Interviewer: Let's open with the starting design and how it sits on its target. The target is a GNAT-domain acetyltransferase from Bacillota, possibly one domain of a longer protein, with this sequence: MELVVKHFSRLSAEELFEIYKLRVSVFVVEQKCPYQEVDDADCVAYHIWLKDEDGIKAYARVLPPGVTFSTASIGRVIAVKRHCGLGSKIVAAAIRVAETELHAEEITIEAQVHARSLYEKLGFRQTSEEFLEDGIPHMQMQRKQQLSDCAEND
The binder is a 66-residue miniprotein, and it starts as: QEPYSRNSPRFQELRRLAQRDADRDGFTAEVEIDPETGEPFAILYRYDPGDPSNPVWKLKLLSDYQ

Computed backbone of the complex, before any changes:
């Protein structure tokens, strides 16, 4: 299984097609939520995914500060197969991309409430009350760049 | 998910070995923890080509080493 990290400007037409096919199938078709899923934020994003010979298995979008939040953000999180830890793995990779490529000291997400535990294990904490987005409960969460639990000088 | 794995001798040994191998090839390396299990699951390698639109990343799953 291979990790791919590309800025929008480096995506091939085929890669963009596969990403949009996957995102629309999940966020519009499966969730029965008609909205403008493909948006202008894609053009300034890092797109990251895990793939094998059968295609994309997990995906996330990493946004620079000032696009949706004053901080960097992660969104569009997909794991094609549940119960394999792919969601946790792709978000862990997205955090590293945000910290390394965008120098993010803090990351903001809008998470579906059912995924709270996954994000809390990755160091996010809830920062808003719950709200409905197209009938699905959501909350804002934030993560500060983590130091070692032993407070090492690294 | 009780053990703190980033302070463990196993995590620190893996990080040291990964960085040694990355230094040989001009990469940086970070050991990634599976947040579900608390165990190391992958090494993320990165090379900075000087163009922020074209970072080079590699992931190596630790399950592939055994």
């Amino acid at each position: 299984m291979e990790l791919v990290v590309k800025h929008f400007s480096r995506l091939s037409a085929e890669e963009l097609f596969e990403i949009y096919k996957l995102r629309v199938s999940v966020f519009v078709v499966e969730q029965k939520c008609p909205y403008q899923e493909v948006d202008d934020a894609d053009c300034v994003a890092y797109h990251i995914w895990l793939k094998d010979e059968d295609g994309i298995k997990a995906y996330a979008r990493v946004l620079p500060p000032g696009v949706t939040f004053s901080t960097a953000s992660i969104g569009r999180v997909i794991a094609v197969k549940r119960h394999c830890g792919l969601g946790s793995k792709i978000v862990a990779a997205a955090i590293r991309v945000a910290e390394t490529e965008l120098h993010a000291e803090e990351i903001t997400i809008e998470a579906q409430v059912h995924a709270r535990s996954l994000y809390e294990k990755l160091g996010f904490r809830q920062t808003s009350e719950e709200f409905l987005e197209d009938g699905i409960p959501h909350m804002q969460m934030q993560r500060k760049q983590q130091l070692s639990d032993c407070a090492e000088n690294d | 998910q009780e053990p703190y794995s980033r302070n463990s001798p196993r995590f620190q040994e893996l990080r040291r070995l990964a960085q040694r191998d990355a230094d040989r090839d001009g990469f940086t390396a970070e050991v990634e923890i599976d947040p579900e299990t608390g165990e190391p699951f992958a090494i993320l390698y990165r090379y900075d080509p000087g163009d922020p639109s074209n970072p080079v990343w590699k992931l190596k799953l630790l399950s592939d080493y055994q």
So how does it sit?

Designer: That is unclear. The model gives no placement of this binder on the target that we can trust, so I can't name a dependable contact for any residue. The fold itself is simpler to describe: a loop at the start, a helix, then three strands joined by loops. Everything we discuss, structures and binding alike, is computed and not measured. Each step swaps one or two residues in the parent, the best design so far.

Interviewer: The first step is N7T/R15K, with residue 7 in the opening loop and residue 15 on the helix. Would it strengthen how the binder grips the target?

Designer: Neither Asn7 nor Arg15 has a contact we can rely on. No, predicted binding stays roughly where it was, and the parent is kept. Thr7 and Lys15 have no dependable contacts either. Both swaps are mild, one polar residue for another and one positive charge for another, which may be why little changes.

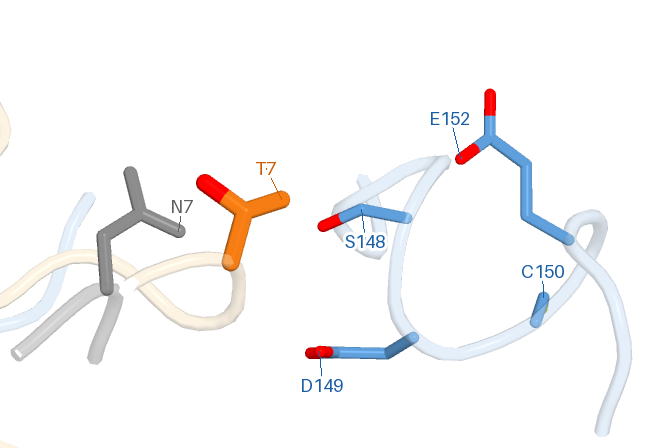
Close-up of N7T, with the old side chain in gray, the new one in orange and the target's Ser148, Asp149, Cys150 and Glu152 in blue. These views use one predicted model apiece and draw its polar contacts as dashes; the description keeps to bonds found in a majority of the models.

Interviewer: Next is K60R, on the third strand. Should I prioritize it when choosing which binders to make?

Designer: Lys60 has no trustworthy contact in the parent. There is no particular reason to, since predicted binding is about unchanged and the parent stays. Arg60 can't be placed against the target with confidence either. The swap keeps the positive charge, which fits a flat result.

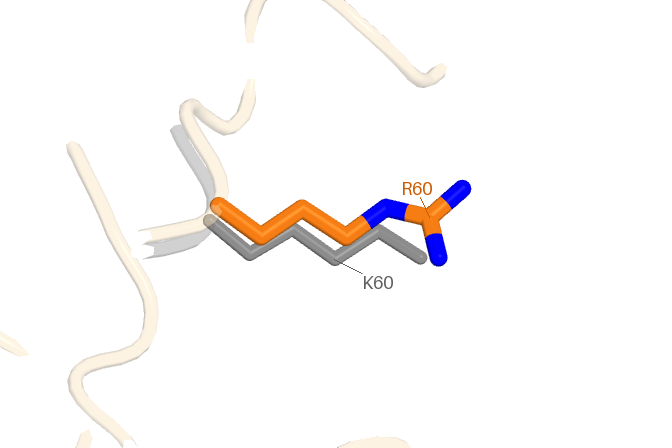
Close-up of K60R, with no target residue near enough to be drawn.

Interviewer: Then R15E/S53K: the helix position again, now with its charge reversed, plus a lysine in the loop before the third strand. How does that alter the way the binder recognises the target?

Designer: Arg15 and Ser53 both start without a reliable contact. Recognition is predicted to be about the same, so the parent stands. Glu15 and Lys53 gain nothing we can read. Changes of charge this large might be expected to matter, and the contacts don't show why they don't.

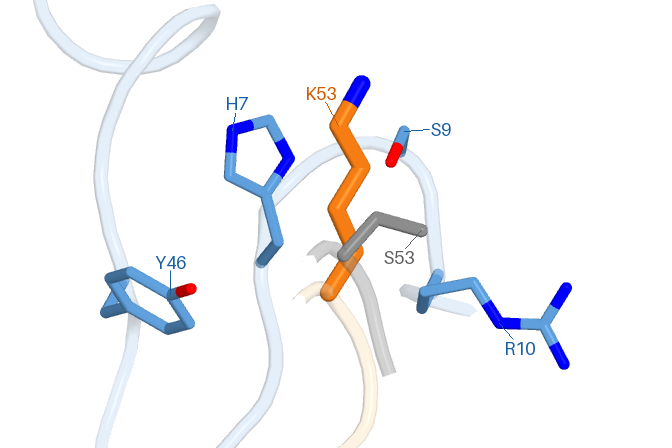
Close-up of S53K, with the target's His7, Ser9, Arg10 and Tyr46 drawn.

Interviewer: Back to the opening loop for Y4F/N7D. Rate it as positive, negative or null for affinity.

Designer: The model can't settle what Tyr4 or Asn7 touches. Null, most likely, by the prediction, and the parent carries on. Phe4 and Asp7 are no better defined. One swap removes a hydroxyl and the other adds a negative charge, and neither effect shows up in the pair.

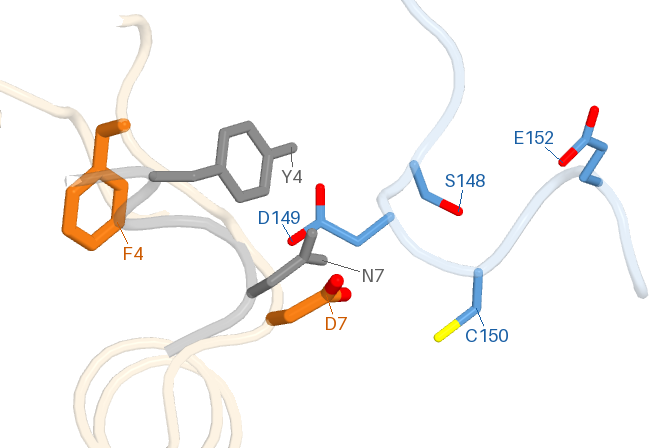
Close-up of N7D and Y4F, with the target's Ser148, Asp149, Cys150 and Glu152 drawn.

Interviewer: N54D/L59F puts an acid in the loop before the third strand and an aromatic ring on that strand. Would it strengthen the grip?

Designer: Asn54 and Leu59 have no settled partners in the parent. No, it is predicted to weaken the grip, so the parent is kept. Asp54 and Phe59 have no settled partners either, so the contacts offer no explanation. The added charge or the bulkier ring could be at fault, and the pair can't tell us which.

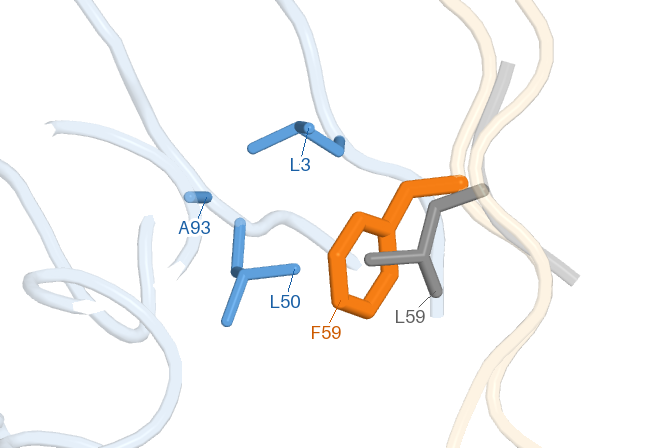
Close-up of L59F, with the target's Leu3, Leu50 and Ala93 drawn.

Interviewer: Residue 59 again, this time as Y4F/L59M. Is it one to prioritize?

Designer: As before, Tyr4 and Leu59 can't be tied to particular target residues. No particular reason to, because predicted binding is about level and the parent remains. Phe4 and Met59 show no dependable contacts. Methionine is greasy and close to leucine in size, so it may simply stand in for it.

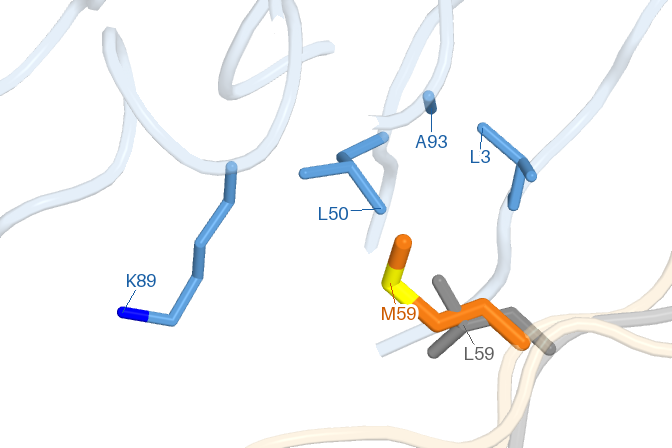
Close-up of L59M, with the target's Leu3, Leu50, Lys89 and Ala93 drawn.

Interviewer: Now N7D alone, in the opening loop. How does it alter recognition?

Designer: Asn7 still has no contact to rely on. Recognition is predicted to be about unchanged, and the parent holds its place. Asp7 has no clear partner, so its new charge has nothing evident to act on. That agrees with the earlier step that paired it with Y4F.

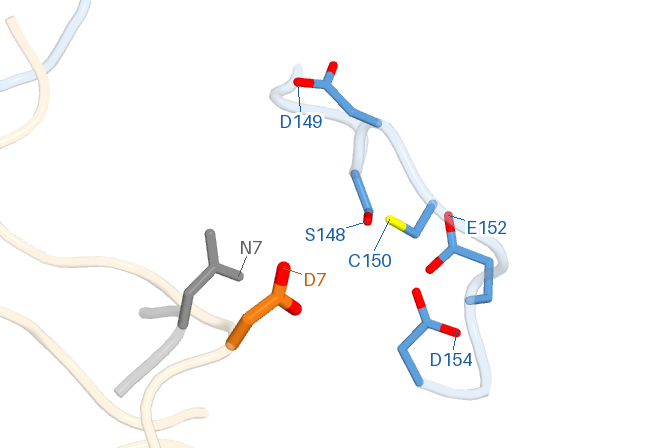
Close-up of N7D, with the target's Ser148, Asp149, Cys150, Glu152 and Asp154 drawn.

Interviewer: E32A/L61F is next, with one residue on the first strand and the other in the loop after the third. Positive, negative or null?

Designer: Glu32 and Leu61 both start without a trustworthy contact. Positive, most likely: binding is predicted to improve, and this design becomes the parent. Phe61 now packs against the target's Met1, while Ala32 has no lasting contact. A larger greasy ring meeting methionine is a plausible help, but losing the charge of Glu32 may matter too, and the two swaps aren't separated here.

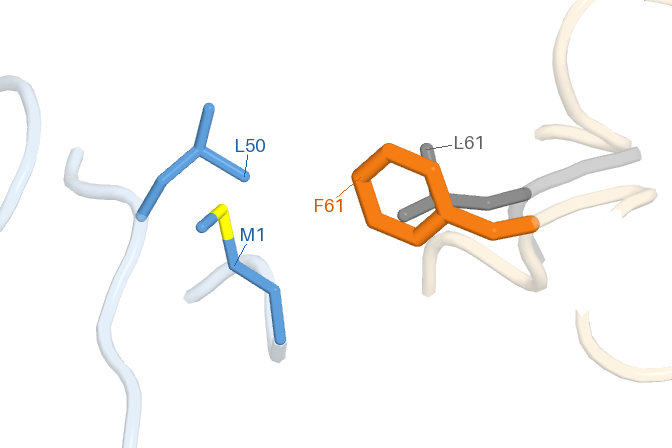
Close-up of L61F, with the target's Met1 and Leu50 drawn.

Interviewer: On that new parent, S5D/Y47R changes the opening loop and the second strand. Does it strengthen the grip?

Designer: Neither Ser5 nor Tyr47 holds a steady contact beforehand. Yes, the predicted grip is stronger, and the pair goes forward. Arg47 forms a salt bridge with the target's Glu101, a natural match of opposite charges, while Asp5 still touches nothing steadily. The whole pose also shifts. Arg46 gives up its own salt bridge with Glu101, Asp34 gains a hydrogen bond to Ser88, and Pro35 now packs on Lys121. So the gain can't be credited to Arg47 alone.

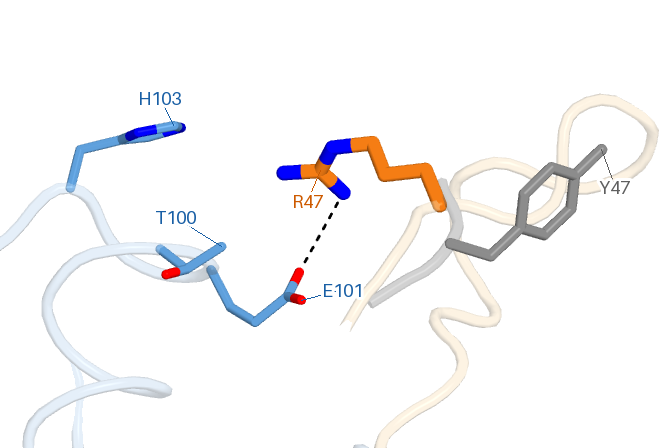
Close-up of Y47R, with the target's Thr100, Glu101 and His103 drawn.

Interviewer: I43W is also on the second strand. Should I prioritize it?

Designer: Ile43 packs on the target's Ala92 and Ala93. No, deprioritize it; predicted binding falls sharply and the parent stays. Trp43 does reach more of the target, adding Leu3 and Arg96. Yet Phe41 loses Ala92, and Trp57 loses both its packing on Thr100 and its hydrogen bond to Glu101. The likely reason is size: tryptophan may be too bulky here for its neighbors to keep their places.

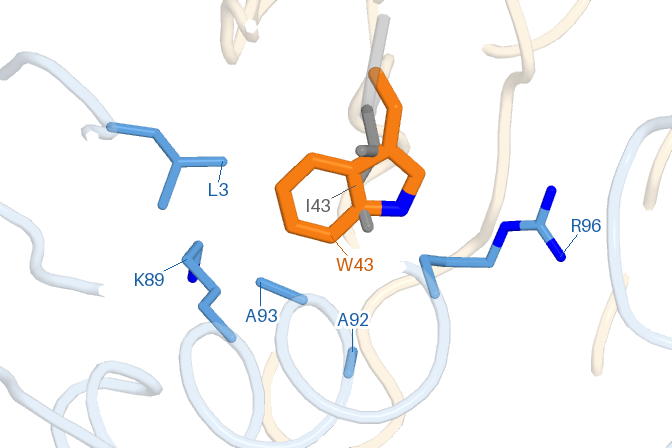
Close-up of I43W, with the target's Leu3, Lys89, Ala92, Ala93 and Arg96 drawn.

Interviewer: A29L/D34P touches both ends of the first strand. How does recognition change?

Designer: Ala29 has no steady contact, but Asp34 is busy: it packs on Gly85 and Lys89, hydrogen-bonds to Ser88 and forms a salt bridge with Lys89. Recognition is predicted to be much worse, and the parent is retained. Pro34 only grazes Gly85 and Ser88, and Leu29 adds nothing steady. Pro35 and Glu36 next door lose packing as well. Proline has no charge to offer Lys89, which probably hurts, though A29L may share the blame.

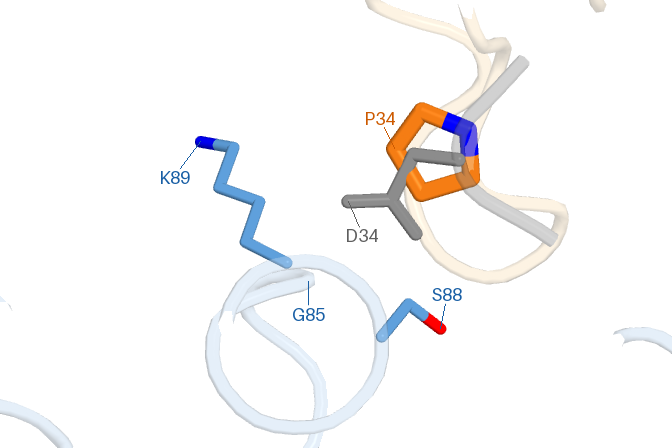
Close-up of D34P, with the target's Gly85, Ser88 and Lys89 drawn.

Interviewer: Position 43 returns with I43F. Positive, negative or null?

Designer: Ile43 is still packing on Ala92 and Ala93. Positive, most likely; predicted binding improves, and phenylalanine joins the parent. Phe43 packs on Leu3, Ala92, Ala93 and Arg96, the same four residues the tryptophan met. Glu36 pays for it, losing its hydrogen bonds to Ser88 and packing on His83 instead. Phenylalanine seems to supply the wider greasy contact at a size this spot can take.

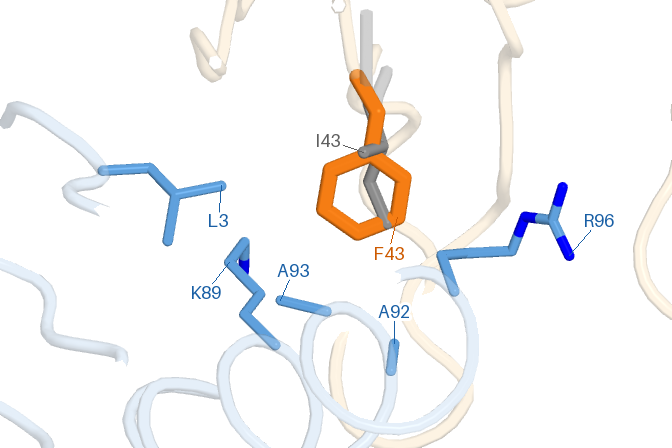
Close-up of I43F, with the target's Leu3, Lys89, Ala92, Ala93 and Arg96 drawn.

Interviewer: K60R comes up again on this newer parent. Does it strengthen the grip now?

Designer: Lys60 has no steady contact with the target. No, predicted binding stays about where it was, and so does the parent. Arg60 finds no partner either. With the charge kept and nothing nearby to meet it, a flat result makes sense.

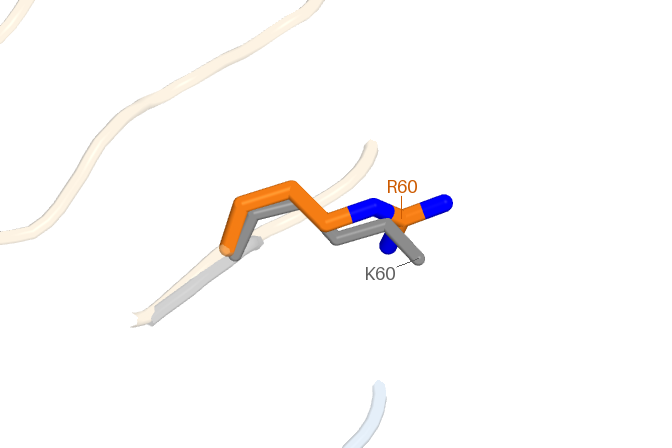
Close-up of K60R on the newer parent, with no target residue near enough to be drawn.

Interviewer: R46Q/K60R adds a second-strand swap to that one. Worth prioritizing?

Designer: Arg46 and Lys60 are both without steady contacts. No particular reason to; binding is predicted to be about unchanged, and the parent stays. Gln46 and Arg60 touch nothing steadily, but the surroundings move. The salt bridges from Glu39 to Lys89 and from Arg47 to Glu101 disappear, while Pro52 and Ser53 pick up backbone hydrogen bonds to Tyr46 and His7. Those gains may offset the losses, though the contacts don't prove it.

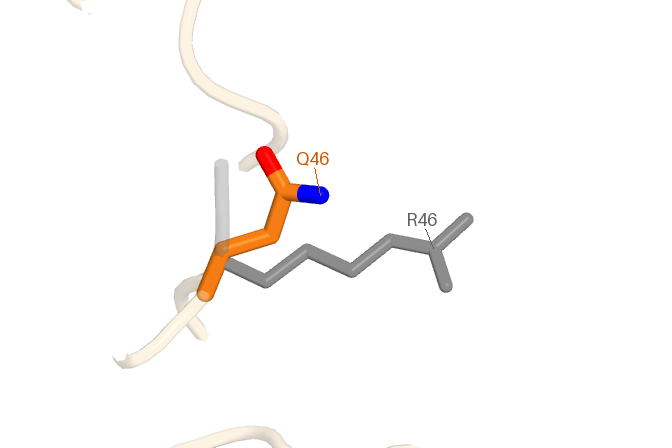
Close-up of R46Q, with no target residue near enough to be drawn.

Interviewer: P35F/D51N changes two loops, one after the first strand and one after the second. What happens to recognition?

Designer: Pro35 packs on Ser88, Lys121 and Leu122, and Asp51 has a salt bridge with Arg10. Recognition is predicted to be far worse, so the parent is kept. Phe35 holds on to Lys121 and Leu122 but loses Ser88, and Asn51 hardly meets Arg10. Asparagine has no charge to pair with that arginine, a likely part of the loss, but the pair doesn't show how much belongs to each swap.

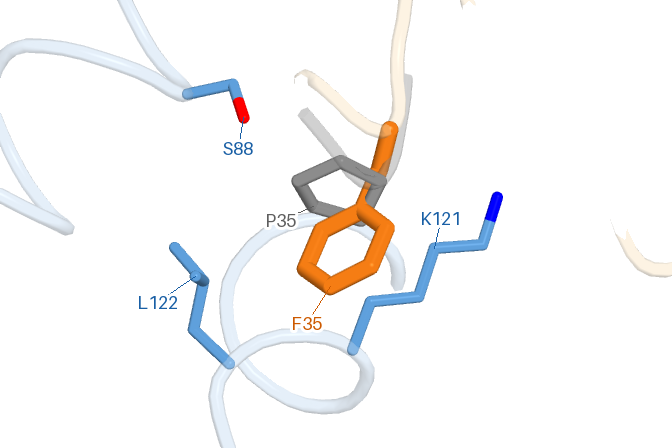
Close-up of P35F, with the target's Ser88, Lys121 and Leu122 drawn.

Interviewer: F61L puts leucine back in the loop after the third strand. Rate it.

Designer: In the current parent, Phe61 packs on Lys89. Positive, most likely: binding is predicted to improve, and leucine goes forward. Leu61 makes only slight contact with Lys89, so the gain isn't at the swap itself. Glu36 regains its hydrogen bonds to Ser88, to both side chain and backbone, and leaves His83. The smaller side chain may let the interface settle better, but that is a tentative reading.

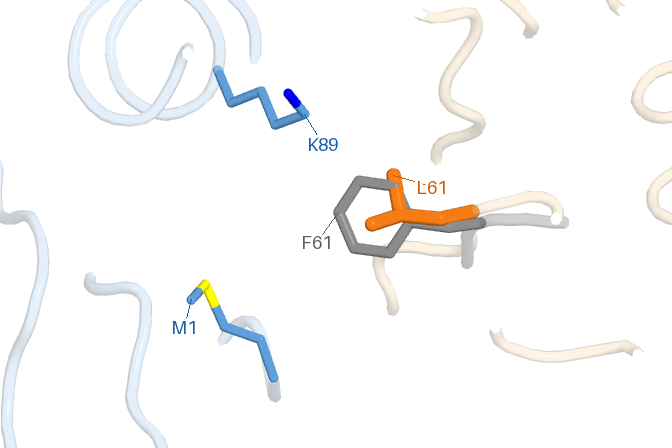
Close-up of F61L, with the target's Met1 and Lys89 drawn.

Interviewer: P35R tests that first loop position by itself. Does it strengthen the grip?

Designer: Pro35 packs on Ser88, Lys121 and Leu122. No, the predicted grip is about the same, and the parent keeps its proline. Arg35 makes a backbone hydrogen bond to Ser88 and still packs on Lys121, but it loses Leu122, and Glu36 loses one of its hydrogen bonds to Ser88. The new bond may balance what is lost, including any repulsion between Arg35 and Lys121.

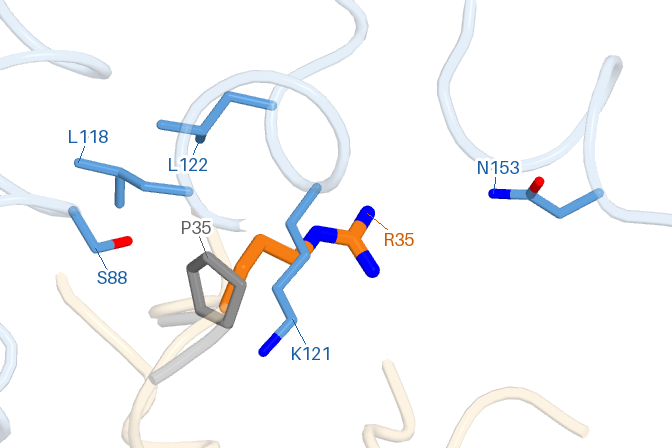
Close-up of P35R, with the target's Ser88, Leu118, Lys121, Leu122 and Asn153 drawn.

Interviewer: And F41A, on the second strand. Should it be prioritized?

Designer: Phe41 packs on Lys89 and Ala92. No, deprioritize it; binding is predicted to fall, and the parent stays. Ala41 has no steady contact, and Leu59 also lets go of Lys89, though Leu61 picks it up. Alanine is probably too small to replace the ring's greasy surface.

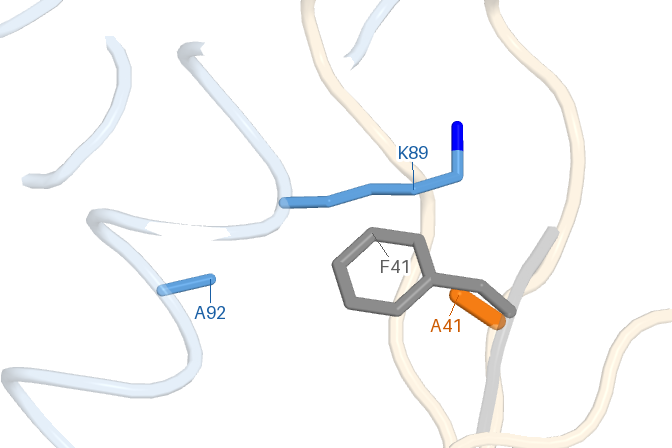
Close-up of F41A, with the target's Lys89 and Ala92 drawn.

Interviewer: That was the last step. Which design comes out on top?

Designer: The parent from the F61L step. It carries S5D, E32A, I43F and Y47R relative to the start, with residue 61 back to its original leucine. It is predicted to bind far better than the start, and its placement on the target is now a confident one. Its sequence is: QEPYDRNSPRFQELRRLAQRDADRDGFTAEVAIDPETGEPFAFLYRRDPGDPSNPVWKLKLLSDYQ

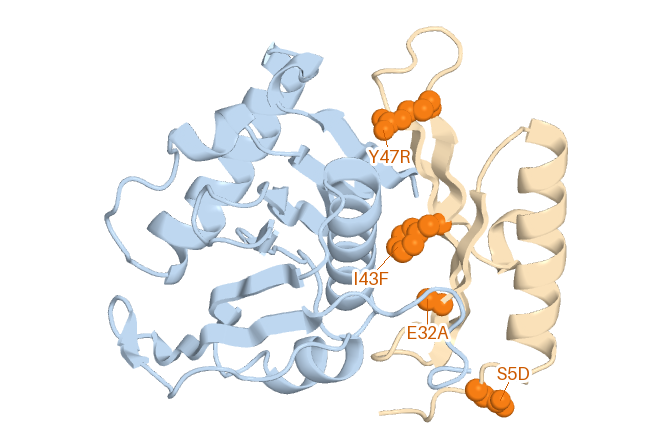
The whole final complex, with the target in pale blue, the binder in pale orange and the side chains that differ from the start as orange spheres.

Interviewer: So what does this target want from a binder?

Designer: The predictions favor a greasy center ringed by matched charges. In the center, Phe41, Phe43, Trp57 and Leu59 pack around the target's Leu3, Lys89, Ala92, Ala93 and Arg96. Position 43 favors phenylalanine over isoleucine, and tryptophan there looks much too large. Position 41 needs more than alanine. At 59, methionine looks tolerable, while phenylalanine is doubtful, since it was only tried alongside N54D.

Interviewer: And the charges?

Designer: The target offers several positive groups, and the binder meets them with acids: Glu30 with Arg96, Asp34 and Glu39 with Lys89, Asp51 with Arg10. Keeping acids at 34 and 51 looks wise, though each was replaced only in a pair. Where the target is negative, the binder wants a positive charge, as with Arg47 on Glu101 and Arg6 on Asp154. Glu36 belongs near Ser88, where it can hydrogen-bond.

Interviewer: What should a designer avoid, and where is there freedom?

Designer: Avoid trading an acid that has a partner for a neutral residue, and avoid filling the center with the biggest ring available. Proline at 35 is a sound default; arginine does about as well, and phenylalanine is suspect but not isolated. At 61, leucine is favored over phenylalanine in the later design. Position 60 takes lysine or arginine equally, and position 7 also looks permissive, though it was only tried before the pose was clear.